Edits to a nanobody directed at bacterial NusG

A lysine, set in a helix among small and hydrophobic side chains, is the most distinctive residue of the site considered here on the bacterial transcription termination/antitermination protein NusG. The binder is a nanobody of 121 residues, numbered sequentially rather than by an antibody scheme. All structures are models, and every effect on binding comes from a computed interface score, not from experiment.

Target sequence: MITDQEKNWYVVRCFSGHEKKVREYLLEQIEEQGLNDRITDILIPTETVIEIRAGKKRTKEKNFFPGYILLEGVYDENVNNLVSNAPSVIGFLKADKNKKVPAPLKQDEVDRILGKVTHNKEVVASGGLVEIPFKKGDLVRVVDGPFKGFDGNIEEVYPEKLKLIVLVSIFGRKTPVEVDVNQVEPES

Starting nanobody: QVQLQESGGGLVQAGGSLRLSCAASGRSIGFYNAGWFRQAPGTEREFVAAIISVGGITYYADSVKGRFTISIDKAKNTVYLQMNSLKPEDTAVYYCAAAGNKLSEDTADYWGQGTQVTVSS

Predicted starting complex, target first:
């Protein structure tokens, strides 16, 4: 039997905000190149957020891992070429820059990321002034959301959107992740 | 692009069964969360069943749980809805839908044109 190739989940890094365009491009190319038996899923890690604004509920999709997409498949040269040559794709995330092949996600990482995909989260938006108690360089711990339990330093603060960019250690690399202000606590 | 085409609707006696098919073309349906919605005259379209791409997990509306089964045949690029123990209340136009994200009426990216199911008493 020569069909005993193992499927794994891999991380593909792309320009932040381009995840949907990359996914659409890859889906188109998978059909054109006949790679449906190699790549079996492409996931943009979003969660459903129920926002209550002025007493009204609305549902929106929130990307909790901007600049990254997840790919399930059997890694080979054809898959690597398709993904690496896609517009806006930086490449497969590798544990070590000296490695020729990307490391697949460990099972506990898969379970954590995929288990958060269907989580509903209620967010209350305020129209008032909000004091942001964090600044660039602060060490914080993520206490909610898909990156719960990670520590990192704040790289950017977006007060008008109530967002932070935190550099956390994921897959052995400092990785910028976007979190809500209410998802972190000071680690001092 | 994904195109979705439903079939298998029709007239059936209460207590009977039907199997709806949703043939997808353009791309593999396995990349999408796929499902079924239905709309009776004078009502809002409501969720019936979904199968998500990750792990093949299924979800059902309470009104159909235990009677309906959603499944997917990736080789035929087709999503099925097996409807058993049909009731007159199941009479509706059934729509197939697919989404790259969570599947709901507000988030579906692709819809079929619908197939009529009529359950007579």

Each variant is made from, and compared with, the best design so far, called the baseline. The first baseline is the starting nanobody, which has no reliable modelled position on the target and hence no assignable contacts.

The first variant has arginine in place of Gly26 and asparagine in place of Arg27, both in CDR1, with glutamine in place of Tyr59 in CDR2. It is inferior by the score and is dropped. Its position is also uncertain, so contacts offer no explanation.

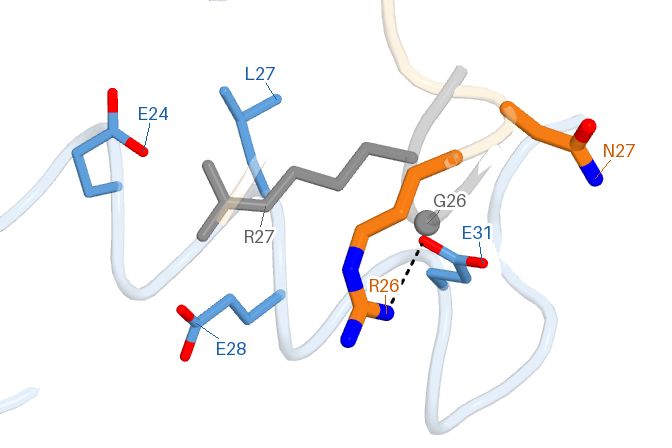
Arginine for Gly26 and asparagine for Arg27 with target Glu24, Leu27, Glu28 and Glu31; old side chains are gray, new ones orange and target residues blue. Here and below, any dashes link polar atoms that lie close in one sampled model; the text goes by what most predictions agree on, which may be fewer bonds.

The next variant alters only CDR1, with asparagine in place of Arg27, histidine in place of Ser28 and aspartate in place of Phe31. These edits are expected to hurt. The loop becomes more acidic, and the nanobody still finds no definite site.

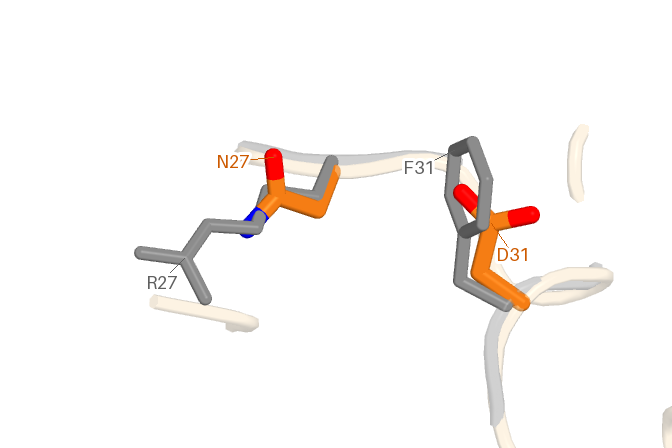
Aspartate for Phe31 and asparagine for Arg27, with the old binder laid onto the new pose and no target residue close enough to draw.

Aspartate in place of Gly26 and leucine in place of Phe31 are combined with serine in place of Asn101 in CDR3. The score rates this variant inferior. Again there is no dependable model from which to infer why.

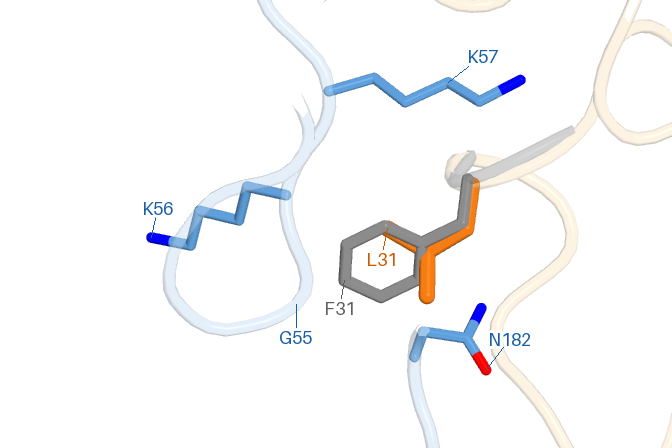
Leucine for Phe31 with target Gly55, Lys56, Lys57 and Asn182, the old binder laid onto the new pose.

A single CDR3 edit puts threonine in place of Lys102. It is expected to help greatly, and the variant becomes the baseline. The nanobody now takes a defined position, with its Thr102 hydrogen bonding to target Thr48 and Glu61, making a backbone hydrogen bond to Glu61, and resting against both residues and Val124. A short side chain bearing a hydroxyl and a methyl probably fits this edge of the strands where a long lysine cannot.

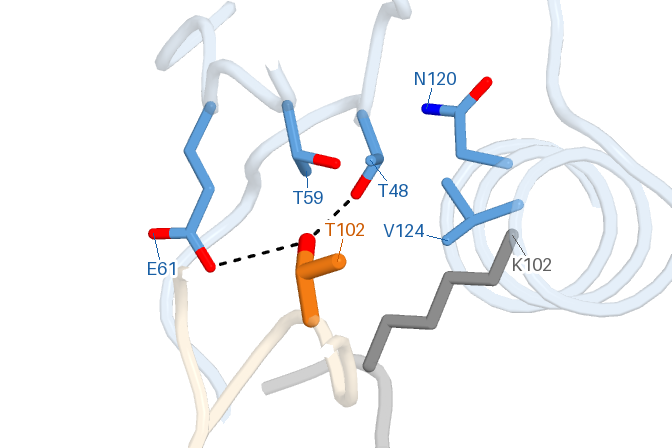
Threonine for Lys102 with target Thr48, Thr59, Glu61, Asn120 and Val124.

Glutamine in place of Gly26, leucine in place of Phe31 and proline in place of Asp106 follow. In the baseline, Gly26 grazes target Glu31 and Asp106 lies against target Thr59. The binder's Phe31 nestles among target Leu27, Ile30, Ile39, Thr40 and Asp41, with a backbone hydrogen bond to Arg23. The variant is far inferior by the score, and its placement becomes unreliable. Loss of the aromatic ring or a proline constraint on CDR3 could be responsible, but the edits cannot be separated.

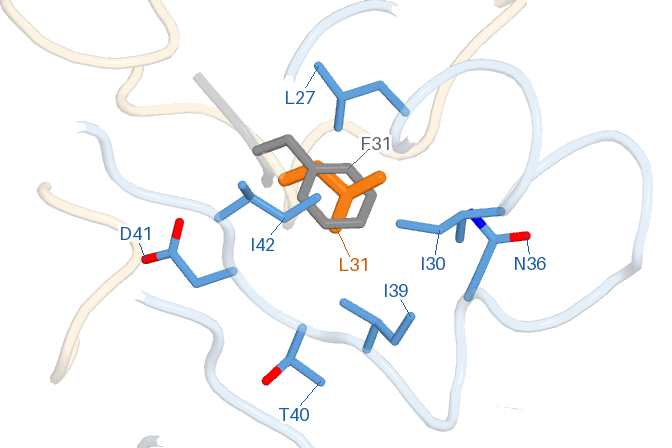
Leucine for Phe31 with target Leu27, Ile30, Asn36, Ile39, Thr40 and Asp41.

Another variant has phenylalanine in place of Tyr59, tyrosine in place of Leu103 and glutamate in place of Asp106. Of the old residues, Tyr59 lies on target Glu122 and Ala125, Leu103 just reaches target Val124, and Asp106 meets target Thr59. The combination is expected to hurt. Phe59 keeps the same neighbours, Tyr103 brushes target Thr48, and Glu106 gains a hydrogen bond to target Thr59, so the contacts do not account for the decline.

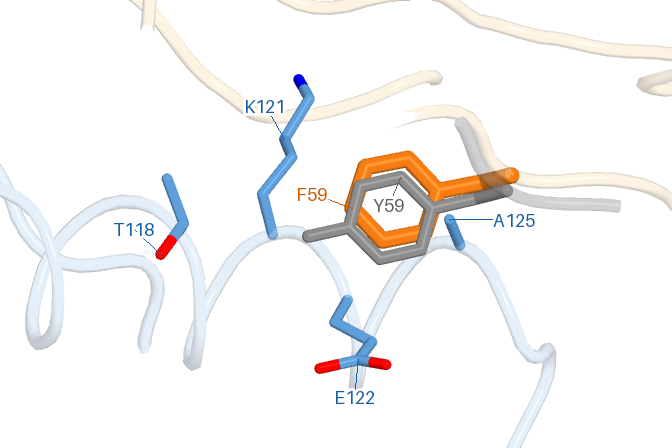
Phenylalanine for Tyr59 with target Thr118, Lys121, Glu122 and Ala125.

Tyrosine in place of Asn33 changes a CDR1 residue that sits against target Lys121, the helical lysine. By the score, the result is much inferior. No trustworthy complex remains, which suggests too little room beside the lysine for a large ring.

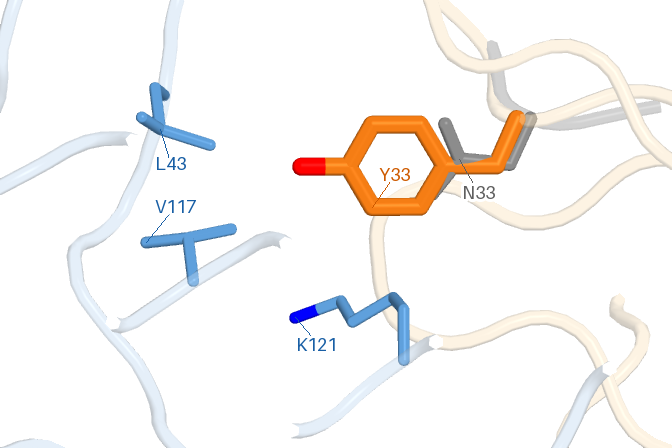
Tyrosine for Asn33 with target Leu43, Val117 and Lys121.

Valine in place of Thr102 exchanges a methyl for the hydroxyl of the residue that bonds to target Thr48 and Glu61. This edit is expected to hurt. Val102 still contacts target Thr48, Glu61 and Val124, but the hydrogen bonds disappear, including the backbone one. Because the two side chains are nearly the same shape, the comparison suggests that compactness preserves the fit and the hydroxyl adds to it.

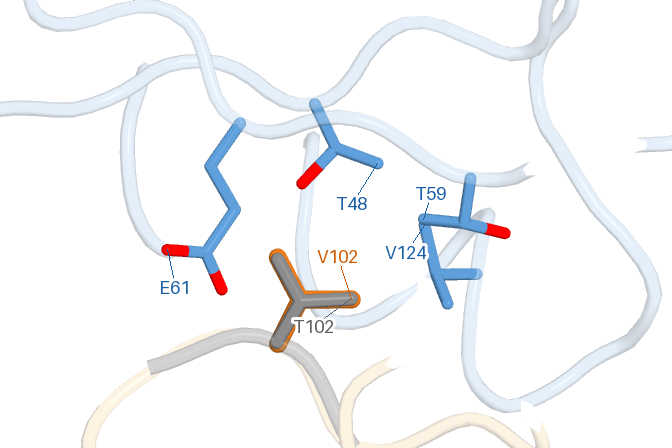
Valine for Thr102 with target Thr48, Thr59, Glu61 and Val124.

CDR1 next receives aspartate in place of Arg27, glycine in place of Ser28 and proline in place of Gly30. The binder's Arg27 forms a salt bridge with target Glu24 and leans on Leu27; Ser28 only skims target Glu31 and Asn36, and Gly30 skims target Thr40. The variant is markedly inferior by the score and cannot be placed with confidence. An aspartate facing a glutamate-rich helix is a plausible cause, although the glycine and proline may also reshape the loop.

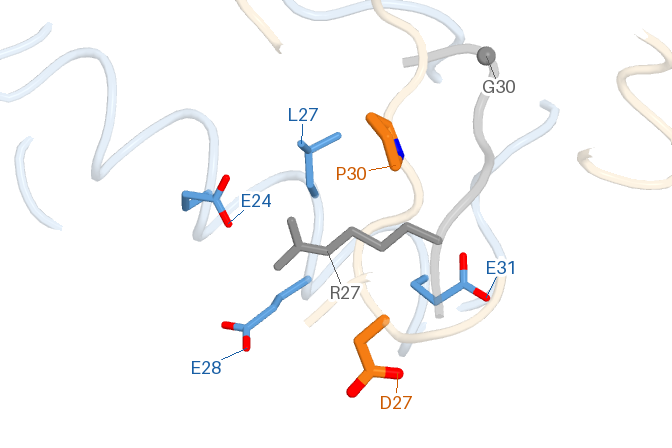
Aspartate for Arg27 and proline for Gly30 with target Glu24, Leu27, Glu28 and Glu31, the variant laid onto the earlier pose.

Glutamate in place of Phe31, glutamate in place of Asn101 and methionine in place of Leu103 come together. Phe31 fills the patch around target Leu27, Asn101 adjoins target Glu61, and Leu103 has slight contact with target Val124. These edits are expected to hurt severely, and the defined position is lost. Either glutamate could be at fault, since one would enter a largely hydrophobic patch and the other would face a like charge.

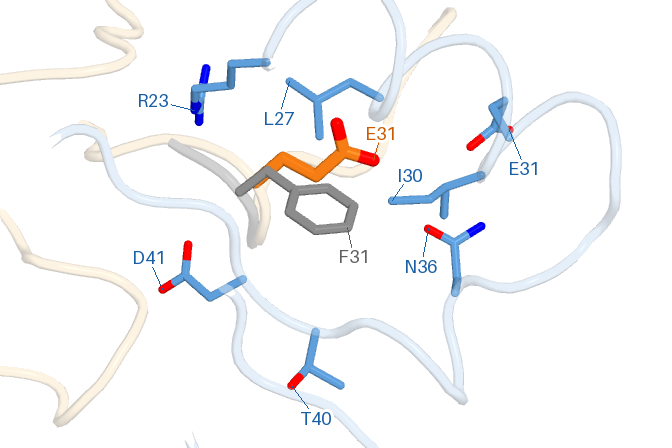
Glutamate for Phe31 with target Arg23, Leu27, Ile30, Thr40 and Asp41, the variant laid onto the earlier pose.

Isoleucine in place of Phe31, on its own, changes the residue lying among target Leu27, Ile30 and Ile39. The score finds it far inferior, and the model no longer settles on a site. Hydrophobicity alone is apparently insufficient; a branched side chain probably lacks the reach and flat face of the ring.

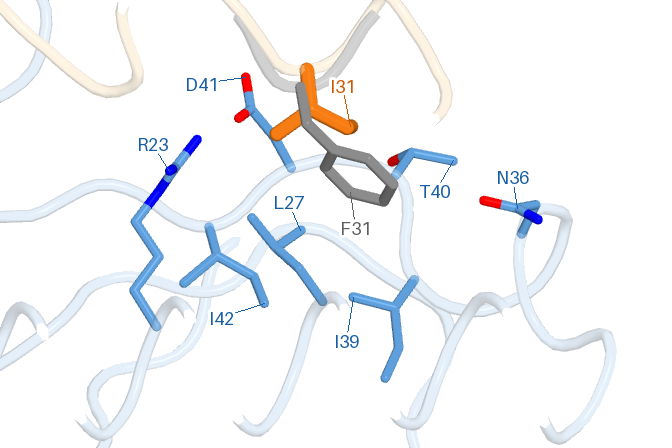
Isoleucine for Phe31 with target Arg23, Leu27, Ile39, Thr40 and Asp41, the variant laid onto the earlier pose.

In CDR2, aspartate in place of Ile52 alters another residue resting against target Lys121. The edit is expected to help substantially and joins Thr102 in the baseline. Asp52 forms a salt bridge with the lysine. The likely benefit is that the lysine's positive charge gains a partner, which isoleucine could not supply.

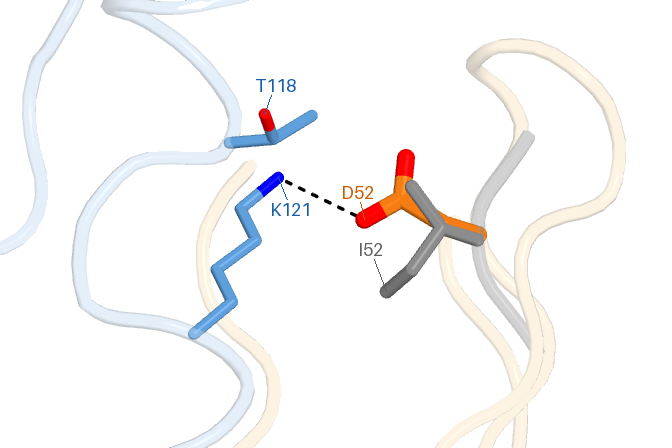
Aspartate for Ile52 with target Thr118 and Lys121.

Tyrosine in place of Phe31 adds a hydroxyl to the ring that contacts target Leu27, Ile30, Ile39, Thr40 and Asp41. This variant is far inferior by the score. Tyr31 hydrogen bonds to target Asn36 and the backbone of Ile39, and the binder's Arg27 and Ser28 gain contacts with target Glu31, but the ring no longer packs against either isoleucine. In this setting the new bonds may not repay the lost hydrophobic contact, though the contacts alone do not explain so large a drop.

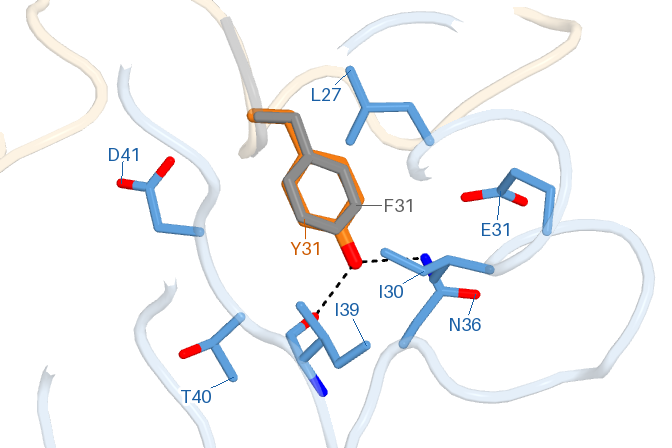
Tyrosine for Phe31 with target Leu27, Ile30, Glu31, Asn36, Ile39, Thr40 and Asp41.

Tryptophan in place of Ser53 changes a CDR2 residue that hydrogen bonds to target Asp41. It is expected to hurt considerably. Trp53 lies against target Asp41 and Leu43 without that bond, and the binder's Phe31 loses contact with target Ile30 and Ile39. Elsewhere the binder gains a salt bridge from Asp109 to target Lys20 and a hydrogen bond from Tyr110 to target Glu24. The rigid ring probably shifts the nanobody while depriving Asp41 of a polar partner.

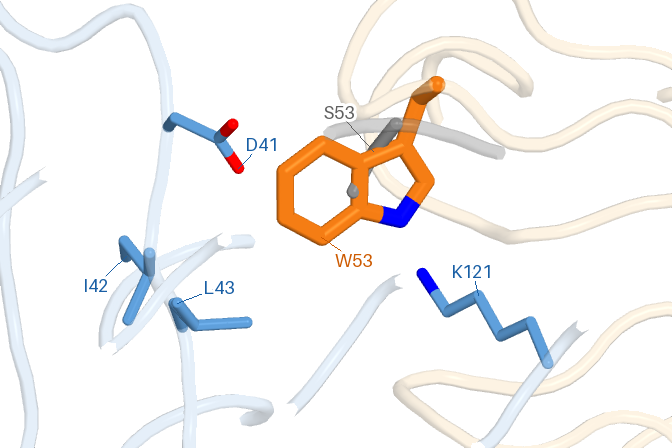
Tryptophan for Ser53 with target Asp41, Ile42, Leu43 and Lys121.

A further variant has isoleucine in place of each of Phe31, Asp52 and Thr102. These residues respectively occupy the patch at target Leu27, pair with target Lys121, and bond to target Thr48 and Glu61. The result is greatly inferior by the score, with no reliable placement. Isoleucine was already disfavoured at positions 31 and 52 individually, and at 102 it offers no hydroxyl.

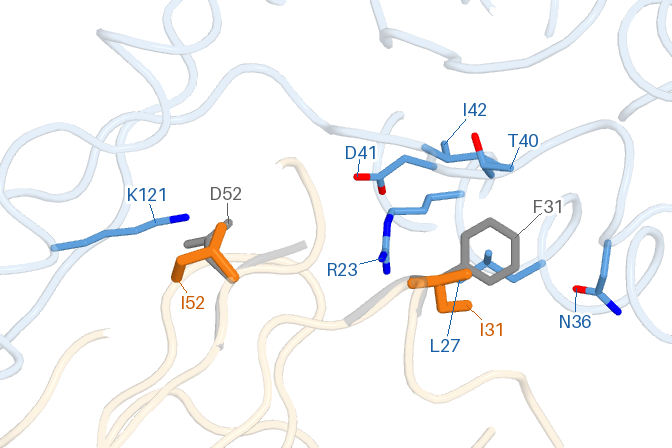
Isoleucine for Phe31 and for Asp52 with target Arg23, Leu27, Thr40, Asp41 and Lys121, the variant laid onto the earlier pose.

CDR3 is given lysine in place of Thr102, isoleucine in place of Ser104 and asparagine in place of Tyr110. Thr102 bonds to target Thr48 and Glu61, Ser104 meets target Thr59, and Tyr110 is marginally in contact with target Glu24. Together the edits are expected to hurt badly. Lys102 only brushes target Thr48 and Val117, Ile104 does the same to Thr48 and Thr59, and Asn110 has no lasting contact. The binder's Asp106 and Thr107 also lose their hold on target Thr59, and Thr107 on Glu61. The loop seems to lift from the strands, consistent with the earlier preference for threonine over lysine, though the other edits may contribute.

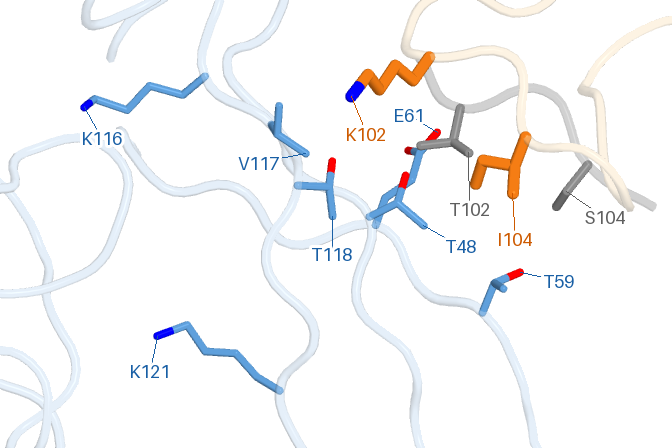
Lysine for Thr102 and isoleucine for Ser104 with target Thr48, Thr59, Glu61, Val117 and Lys121.

Tyrosine in place of Phe31 is now combined with arginine in place of Ser53 and isoleucine in place of Val54. In the baseline, Phe31 occupies the patch at target Leu27, Ser53 bonds to target Asp41, and Val54 contacts target Leu43, Leu114 and Thr118. The variant is superior by the score, and all three edits are kept. Arg53 forms a salt bridge with target Asp41, despite lying near the like charge of target Arg23. Ile54 retains target Leu114 and Thr118 and trades Leu43 for Val117. The binder's Asn101 gains hydrogen bonds to target Lys121 and the backbone of Thr46, and Tyr110 gains one to target Glu24, while Asn101 and Thr107 stop packing against target Glu61. Tyr31 makes the same contacts as when it scored poorly alone, so the CDR2 edits probably offset or accommodate it, but neither can be credited individually.

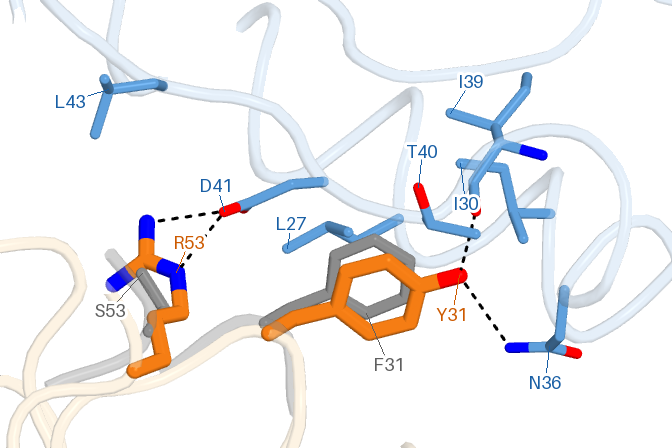
Tyrosine for Phe31 and arginine for Ser53 with target Leu27, Ile30, Asn36, Ile39, Thr40, Asp41 and Leu43.

This variant, carrying Tyr31, Asp52, Arg53, Ile54 and Thr102, is the best overall. It is far superior to the starting nanobody by the score, and its interface is predicted with confidence.

Final nanobody: QVQLQESGGGLVQAGGSLRLSCAASGRSIGYYNAGWFRQAPGTEREFVAAIDRIGGITYYADSVKGRFTISIDKAKNTVYLQMNSLKPEDTAVYYCAAAGNTLSEDTADYWGQGTQVTVSS

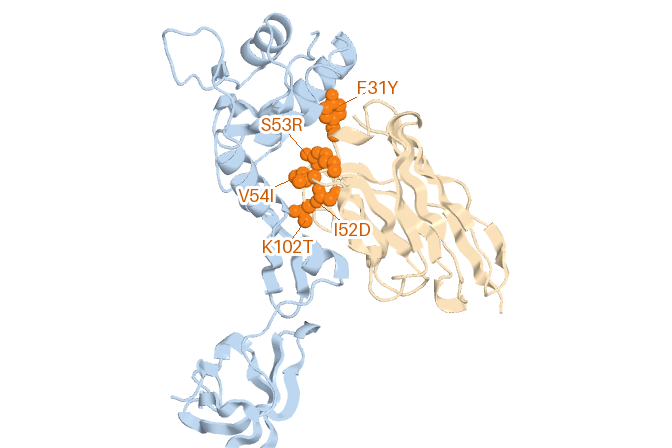
The whole final complex, with the target pale blue, the binder pale orange and side chains that differ from the start as orange spheres.

The predictions favour, above all, threonine at binder position 102 to hydrogen bond with target Thr48 and Glu61, and aspartate at 52 to pair with target Lys121. Position 31 appears to need an aromatic ring against target Leu27, with tyrosine succeeding only alongside Arg53 and Ile54. Position 53 suits a side chain that bonds to target Asp41, and 54 a hydrophobic one against target Leu114 and Val117. Supporting contacts, not tested singly, come from the binder's Arg27 to target Glu24 and Glu28, framework Phe47 and Tyr59 to target Ala125, Asn101 to target Thr46 and Lys121, and Ser104, Asp106 and Thr107 to target Thr59. The predictions argue against lysine or valine at 102, isoleucine at 31 or 52, and large rings at 33 or 53, and, less certainly, against acidic residues at 27, 31 or 101.